# Side-chain swaps in a minibinder for a pentapeptide repeat protein

The target is a pentapeptide repeat-containing protein from Chloroflexota, possibly one domain of a longer chain. Its binding site is made of loops that mix acidic side chains with exposed hydrophobic patches.

Target sequence: MTTVLITACGPNYDAINGCEIDAKTKCPKVDLSEAVLIEANLSQGDLSGANLSQTDLSGANLIYTDLREANLTDANLTGADLMGADLRDANLTRTNLTGAGYNKFTQFPEGFDVKEAGMSWNGGTAAK

Starting binder, a helical design of 85 residues: MSLKELIDKLVAIKGKESDKEILKKAAKEGVEKAEKIEKLTGRKYSPEKKKRQVLRYGYFYILKTALKLGIIDDDEFEVLFIKLN

Predicted structure:
């Protein structure tokens, strides 16, 4: 098993706690807490119920990722791409979402305010 | 489909020739990002994973830029992203 870290050395494939860090990964309820996943490609993945607390996901590709019920407490999602991601019932307490992208398909927990979180609309451009 | 082929299709359908260079720059940035991540982490990807990562980052940067340029909308982005990834 290899943690994705800026300084980490590991084998020829990228897995943490049995979860391959790649598009379309299937890792529901996996513990990835405190992982360094900067700019990781997790698009179209199943991370529902995952523990992602204190994870560095800055710049990560989370497009169409299932994050329902995930714990993202204290995670860094600065500049991450969340277009089409499903964050319903996720714990976003103290999650840094500054500059994170969303579109009309992104689903948020009840009561979440994308403007207060500093998220960026990444959907299609308005008429010029 | 190659990164060049994607760019050519986007330009032919809805883009302008000036968009072609912007999309080529985006593709280059995506490829460079994929290579930088491998270098920074010190990991050696299998040849197949490396090729897949390069293409996926290239596609992603092209599509995101096409969306910002108005060449595609959100529905088209979704279809293309799923198809290419």
């Amino acid at each position: 098993m290899t943690t994705v870290l800026i300084t980490a050395c590991g084998p020829n494939y990228d897995a943490i706690n049995g979860c391959e860090i790649d598009a379309k990964t299937k890792c529901p309820k996996v513990d990835l807490s405190e992982a360094v996943l900067i700019e990781a490609n997790l698009s179209q993945g199943d991370l529902s119920g995952a523990n992602l607390s204190q994870t560095d996901l800055s710049g990560a590709n989370l497009i169409y990722t299932d994050l329902r019920e995930a714990n993202l407490t204290d995670a860094n999602l600065t500049g991450a791409d969340l277009m089409g991601a499903d964050l319903r019932d996720a714990n976003l307490t103290r999650t840094n979402l500054t500059g994170a992208g969303y579109n009309k398909f992104t689903q948020f927990p009840e009561g979440f305010d994308v403007k207060e979180a500093g998220m960026s609309w990444n959907g299609g451009t308005a008429a010029k | 489909m190659s990164l060049k082929e994607l760019i050519d299709k986007l330009v032919a359908i809805k883009g302008k020739e000036s968009d072609k260079e912007i999309l080529k720059k985006a593709a280059k940035e995506g490829v460079e990002k994929a290579e930088k991540i491998e270098k920074l982490t010190g990991r050696k990807y299998s040849p197949e994973k490396k090729k897949r990562q390069v293409l996926r980052y290239g596609y992603f940067y092209i599509l995101k830029t096409a969306l910002k340029l108005g060449i595609i909308d959100d529905d088209e982005f979704e279809v293309l992203f799923i198809k290419l990834n």

At the start, the binder's helices 2 and 3 form salt bridges with target E39, D22 and D81, while helix 4 lies against target I63, Y64, M83 and K104. Each step makes two swaps in the parent, the best design so far. Every structure here, like every gain, loss or tie, is a computational estimate rather than a measurement.

## Step 1: T41Q and D74L

Problem: What happens with T41Q in helix 2 and D74L in helix 4?

Solution: The calculation disfavors the pair. In the parent, binder T41 only grazes target C9, while D74 rests against target K104 and G123 and hydrogen-bonds to the G124 backbone. Leucine cannot make that bond, which may matter, but the variant has no reliable pose to inspect.

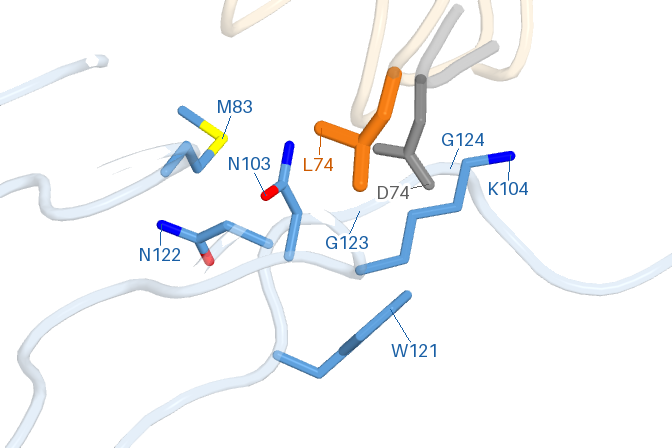
D74L laid onto the parent's pose near target K104, G123 and G124, with the old side chain gray, the new one orange and target residues blue. Throughout, dashed lines are the polar contacts of just the one model drawn; a bond that most other predictions lack is treated as absent in the text.

## Step 2: E78M and F81Y

Problem: How does helix 4 take E78M together with F81Y?

Solution: The calculation is about indifferent, so the parent stays. Binder E78 touches only target Y64, whereas methionine also reaches I63 and F105. The tyrosine's hydroxyl adds hydrogen bonds to target S43 and N61. However, the pose shifts, and binder Y57 loses its bond to the target E39 backbone, so gains and losses may cancel.

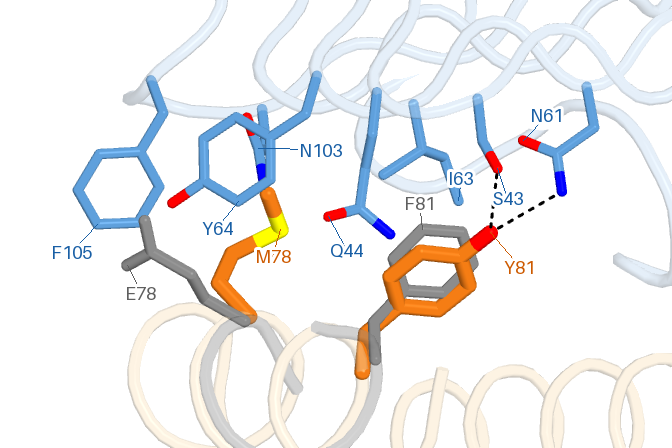
E78M and F81Y with target S43, N61, I63, Y64 and F105.

## Step 3: L67A and E78Q

Problem: What comes of L67A in helix 3 and E78Q in helix 4?

Solution: This is a poorer predicted binder. The parent's L67 covers target G123 and G124, and its E78 meets target Y64. Glycines leave backbone exposed for a larger side chain to cover, and alanine may be too short. Without a dependable pose, that remains an inference.

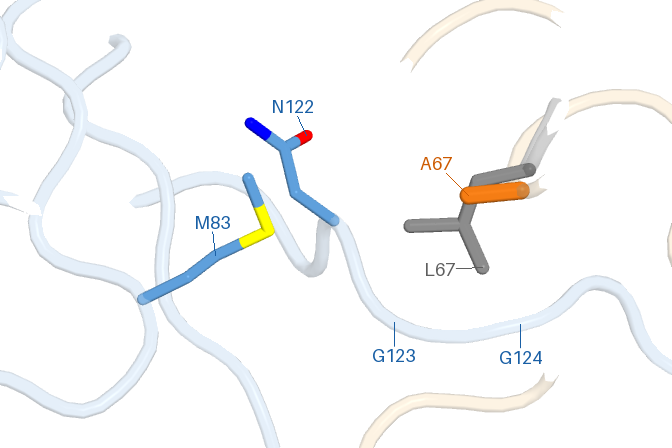
L67A overlaid on the parent's pose beside target N122, G123 and G124.

## Step 4: L67K and E78A

Problem: How do L67K and E78A fare at the same positions?

Solution: They are disfavored by the calculation, and no pose is convincing. Lysine brings a charge to where leucine meets the target's glycines, and alanine shortens the side chain facing target Y64. Both replacements for binder L67 remove a branched hydrophobic group, though each comes with a change at binder position 78.

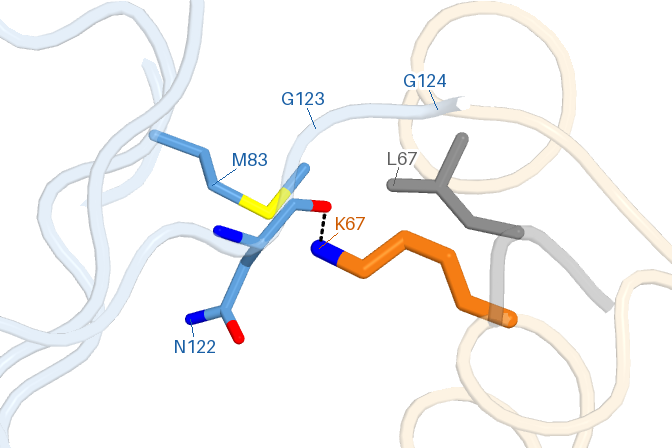
L67K near target M83, N122, G123 and G124.

## Step 5: L69F and D74E

Problem: What do L69F in helix 3 and D74E in helix 4 do?

Solution: They give a poorer predicted binder, whose placement is uncertain. Binder L69 has no lasting target contact to lose. Glutamate keeps the charge of D74 but adds a carbon, perhaps too much reach for the bond to target G124. The bulkier phenylalanine could also disturb the binder itself.

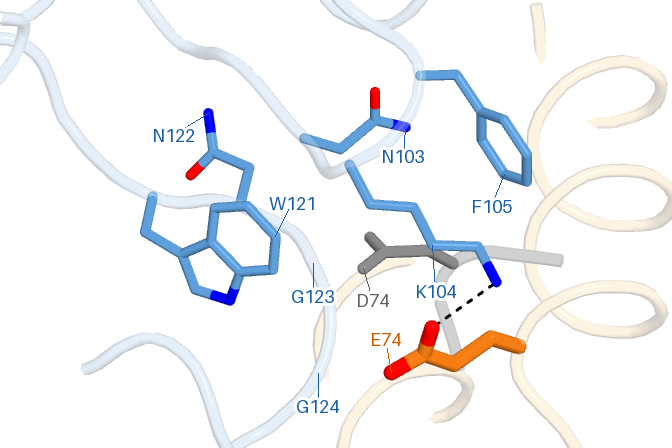
D74E with target K104, N122, G123 and G124.

## Step 6: D74Q and F81S

Problem: What is the effect of D74Q and F81S, both in helix 4?

Solution: The calculation disfavors them and yields no trustworthy pose. Serine removes the ring that lies on target S43, Q44 and I63, while glutamine puts a longer, neutral group by target K104. Leucine, glutamate and glutamine all appear in losing pairs, suggesting that binder position 74 suits a short acid.

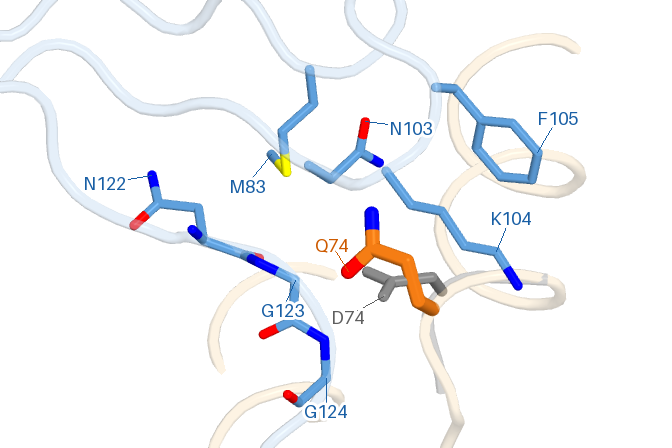
D74Q superimposed on the parent's pose near target K104, G123 and G124.

## Step 7: S46A and E78M

Problem: What if E78M is paired with S46A, in the loop before helix 3?

Solution: The pair is favored by the calculation and becomes the parent. Binder S46 has no stable contact, and alanine only brushes target D14. Methionine again extends from target Y64 to I63 and F105, a hydrophobic patch that plausibly suits it better than glutamate.

The pose shifts: binder L67 and D74 engage target N122, and binder I82 meets target Y64. Since E78M is also in the tie of step 2, it cannot take sole credit.

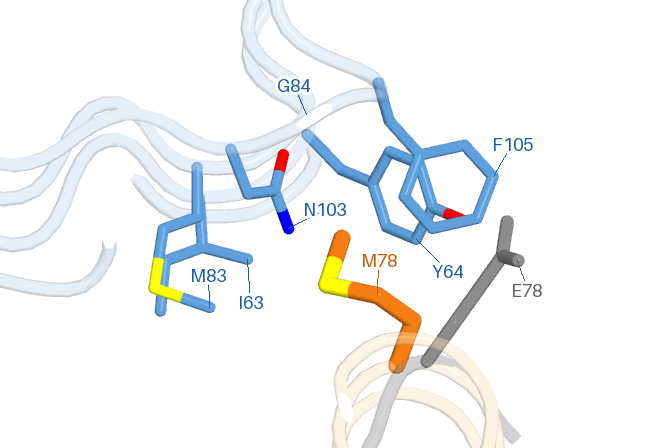
E78M among target I63, Y64 and F105.

## Step 8: R43Q and K64R

Problem: How does the new parent respond to R43Q in that loop and K64R in helix 3?

Solution: The result is a poorer predicted binder, with no reliable pose. Binder R43 rests on target I21 in the parent. Binder K64 forms a salt bridge with target D81, touches M83 and bonds to the N122 and G123 backbones. Arginine keeps the charge, but its broad, flat tip may not fit that arrangement.

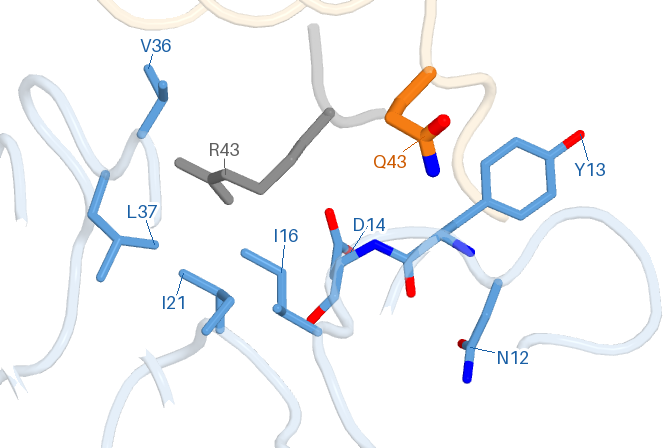
R43Q laid onto the parent's pose near target D14, I16 and I21.

## Step 9: R43G and F81L

Problem: Where do R43G in the loop and F81L in helix 4 lead?

Solution: The calculation strongly disfavors them and cannot place the binder with confidence. Glycine removes the side chain touching target I21 and may loosen the loop. Leucine keeps binder position 81 hydrophobic but lacks the flat ring that spans target S43, Q44 and I63. Either loss could contribute.

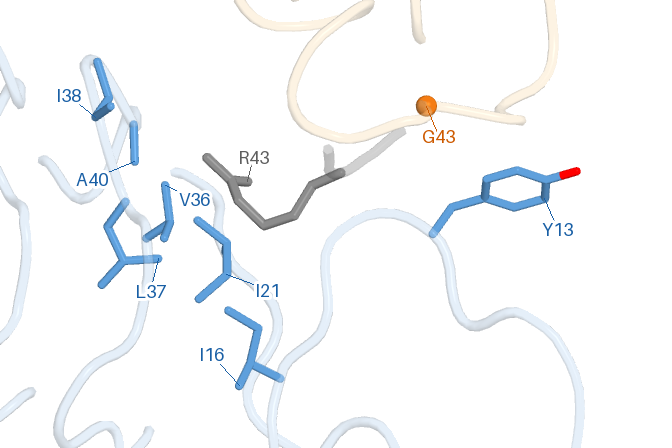
R43G overlaid on the parent's pose beside target Y13, I16 and I21.

## Step 10: F60L and F81Y

Problem: What follows from F60L in helix 3 combined with F81Y?

Solution: This is a better predicted binder, and both swaps carry forward. Binder F60 touches target N61, I63, D81 and T125, while the smaller leucine sits on T125 and A126. Tyrosine keeps the old ring's packing and hydrogen-bonds to target S43 and N61. Binder K64 also gains a bond to the target T125 backbone.

Perhaps leucine leaves room around target N61 for the hydroxyl, which would fit the tie in step 2, but neither swap is tested alone.

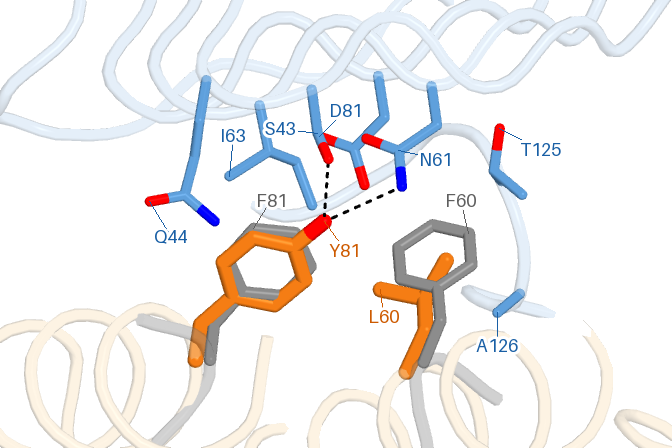
F60L and F81Y with target S43, N61, I63, T125 and A126.

## Step 11: K33M and K49E

Problem: What happens with K33M in helix 2 and K49E in helix 3?

Solution: The pair is disfavored by the calculation. Binder K33 loses its salt bridge to target E39, which methionine hardly reaches. Binder K49 loses its bridge to target E20, and the glutamate lands near the like-charged target D22. This acidic surface appears to prefer the lysines.

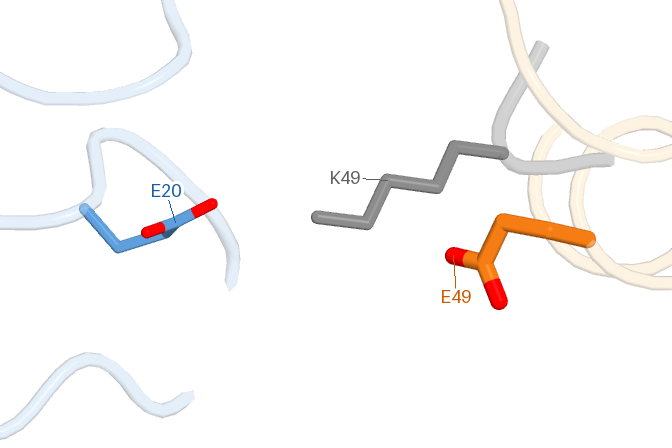
K49E beside target E20.

## Step 12: I37V and M78D

Problem: How do I37V in helix 2 and M78D in helix 4 perform?

Solution: They make a much poorer predicted binder, lacking a credible pose. Valine trims the side chain resting on target E39. Aspartate puts a short, charged group where methionine covers target I63, Y64 and F105. That looks like the greater chemical mismatch, although the two effects are not separated.

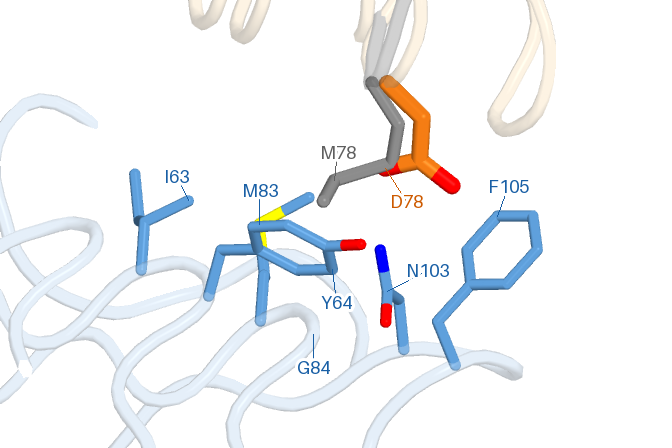
M78D superimposed on the parent's pose among target I63, Y64 and F105.

## Step 13: L40K and Q53E

Problem: What do L40K in helix 2 and Q53E in helix 3 bring?

Solution: The calculation strongly favors this variant, which becomes the parent. Binder L40 only skims target I38 and E39, whereas lysine lies along E39 and forms a salt bridge with it. Binder Q53 has marginal contact with target D22 and N41, while glutamate packs against N41 and hydrogen-bonds to it.

That glutamate also sits near the negative target D22. Binder R52 gains a salt bridge to D22, possibly easing the repulsion, and binder K49 trades its bridge to target E20 for a bond to the I21 backbone.

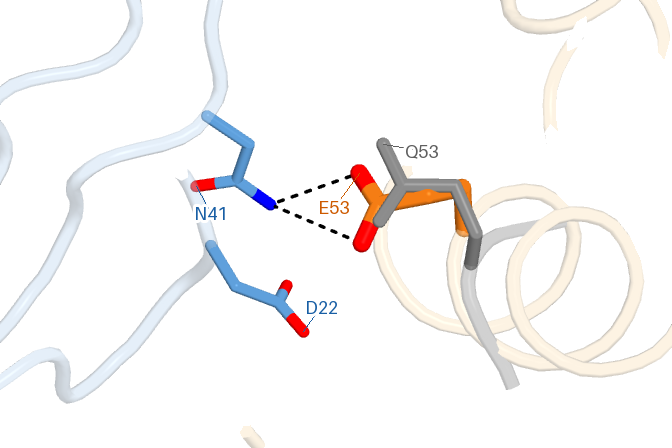
Q53E with target D22 and N41.

## Step 14: L55K and Y59F

Problem: Do L55K and Y59F, both in helix 3, change the prediction?

Solution: Yes, the calculation disfavors them. Neither position holds a target contact before or after, so direct interactions do not explain it. Elsewhere, binder K40, K49 and E53 lose contacts with target E39, I21 and N41, respectively. The swaps may alter how the binder's helices sit together.

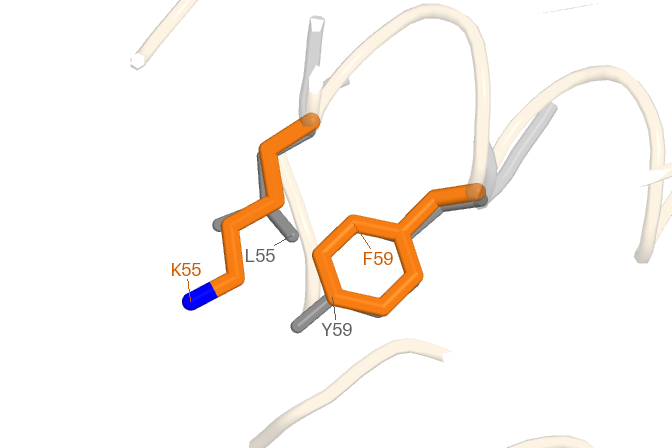
L55K and Y59F, with no target residue close enough to draw.

## Step 15: L60K and K64R

Problem: What results from L60K and K64R on neighboring turns of helix 3?

Solution: Predicted binding is far poorer. Binder L60 lies on target I63 and A126, and lysine gives up A126 while gaining a salt bridge to target D81. Arginine at binder position 64 keeps its own D81 bridge but loses lysine's bonds to the target G123 and T125 backbones and its packing on M83 and A126. An extra salt bridge seems a poor exchange for that fit.

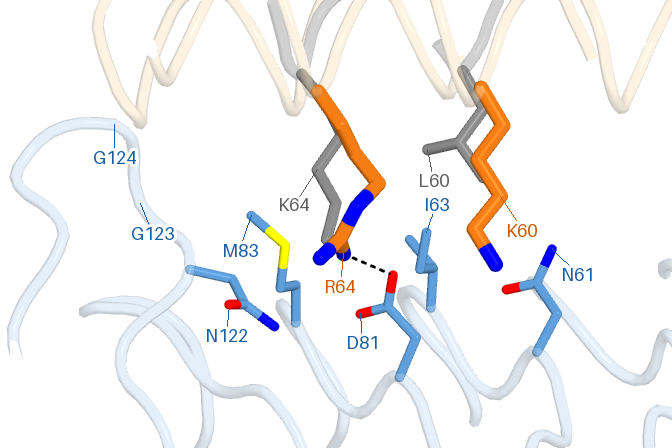
L60K and K64R around target I63, D81, M83 and G123.

## Step 16: K9E and Y59F

Problem: How does Y59F behave alongside K9E in helix 1?

Solution: The calculation shows no real preference, and the parent is kept. Neither position engages the target with either side chain. Y59F appears tolerable here, which points tentatively to L55K as the trouble in step 14.

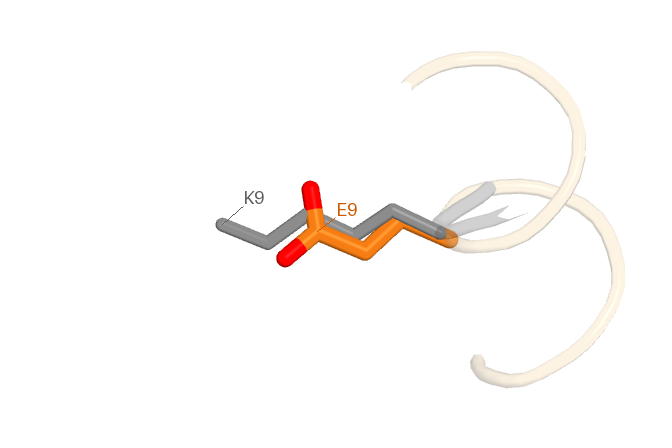
K9E, with no target residue near enough to be shown.

## Step 17: E29A and I82V

Problem: What is the outcome of E29A in helix 2 and I82V in helix 4?

Solution: This variant is a much poorer predicted binder. Alanine removes the salt bridge from binder E29 to target K128, while valine still touches target Y64 as isoleucine does. Binder K49, E53 and Y61 also lose contacts, though others form. The missing bridge is a plausible cause, but valine's smaller size may count too.

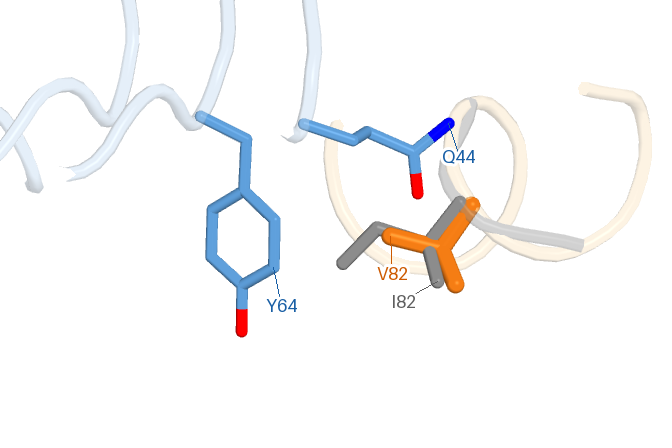
I82V beside target Q44 and Y64.

## Step 18: K49Y and Y61W

Problem: What do K49Y and Y61W do in helix 3?

Solution: They are disfavored by the calculation. At binder position 49, tyrosine packs against target G10, P11 and D22 and hydrogen-bonds to D22, but gives up lysine's charge and its bond to the target I21 backbone. Tryptophan loses binder Y61's contact with target A126, and binder K64 lets go of target M83 and T125. The tyrosine's new contacts apparently do not make up for these losses.

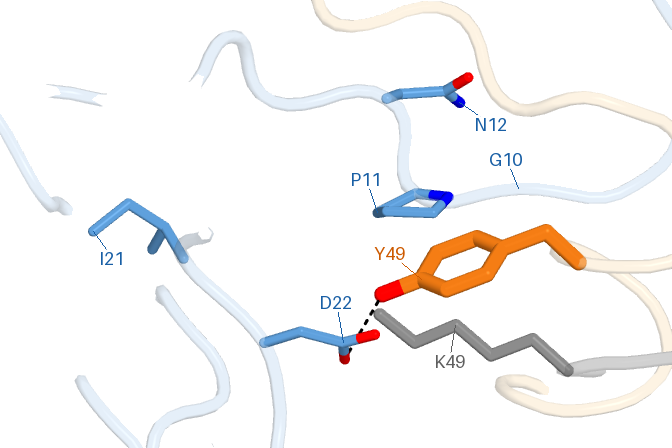
K49Y with target G10, P11, I21 and D22.

## What this target wants from a binder

The best design is the one from step 13, carrying L40K, S46A, Q53E, F60L, E78M and F81Y. It is a far better predicted binder than the start, and its interface is modelled with confidence.

Final sequence: MSLKELIDKLVAIKGKESDKEILKKAAKEGVEKAEKIEKKTGRKYAPEKKKREVLRYGYLYILKTALKLGIIDDDEFMVLYIKLN

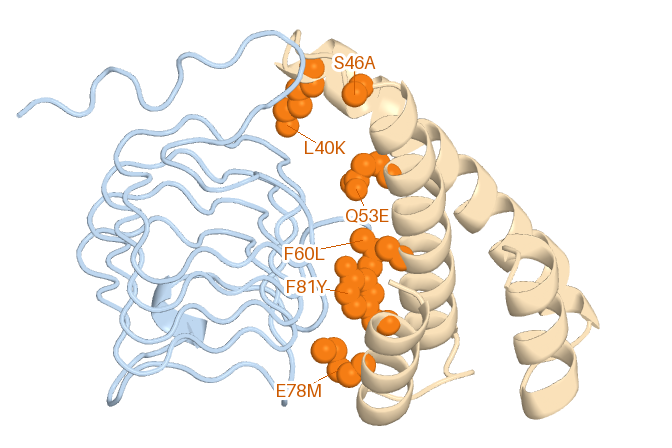
The final complex, with the target pale blue, the binder pale orange and side chains that differ from the start as orange spheres.

Since every swap comes with a partner, preferences at single positions are inferences. Along the target's acidic edge, the predictions favor positive side chains: binder K33 and K40 at target E39, and binder K49, R52 and R56 around target D22. Binder E53 is an exception, an acid that bonds to target N41. Where the target offers lysines, acids are favored, with binder E29 facing target K128 and the short D74 beside target K104.

In helix 3, the predictions favor leucines at binder positions 60 and 67, and a lysine at 64 that links target D81 to the G123 and T125 backbones. In helix 4, they favor methionine at 78 over target Y64 and F105, and a ring at 81, with tyrosine supplying bonds to target S43 and N61.

The changes to avoid, by these predictions, are removing binder R43 or the lysines facing the acidic edge, replacing K64 with arginine, lengthening D74, and putting charge at binder positions 55, 60, 67 or 78.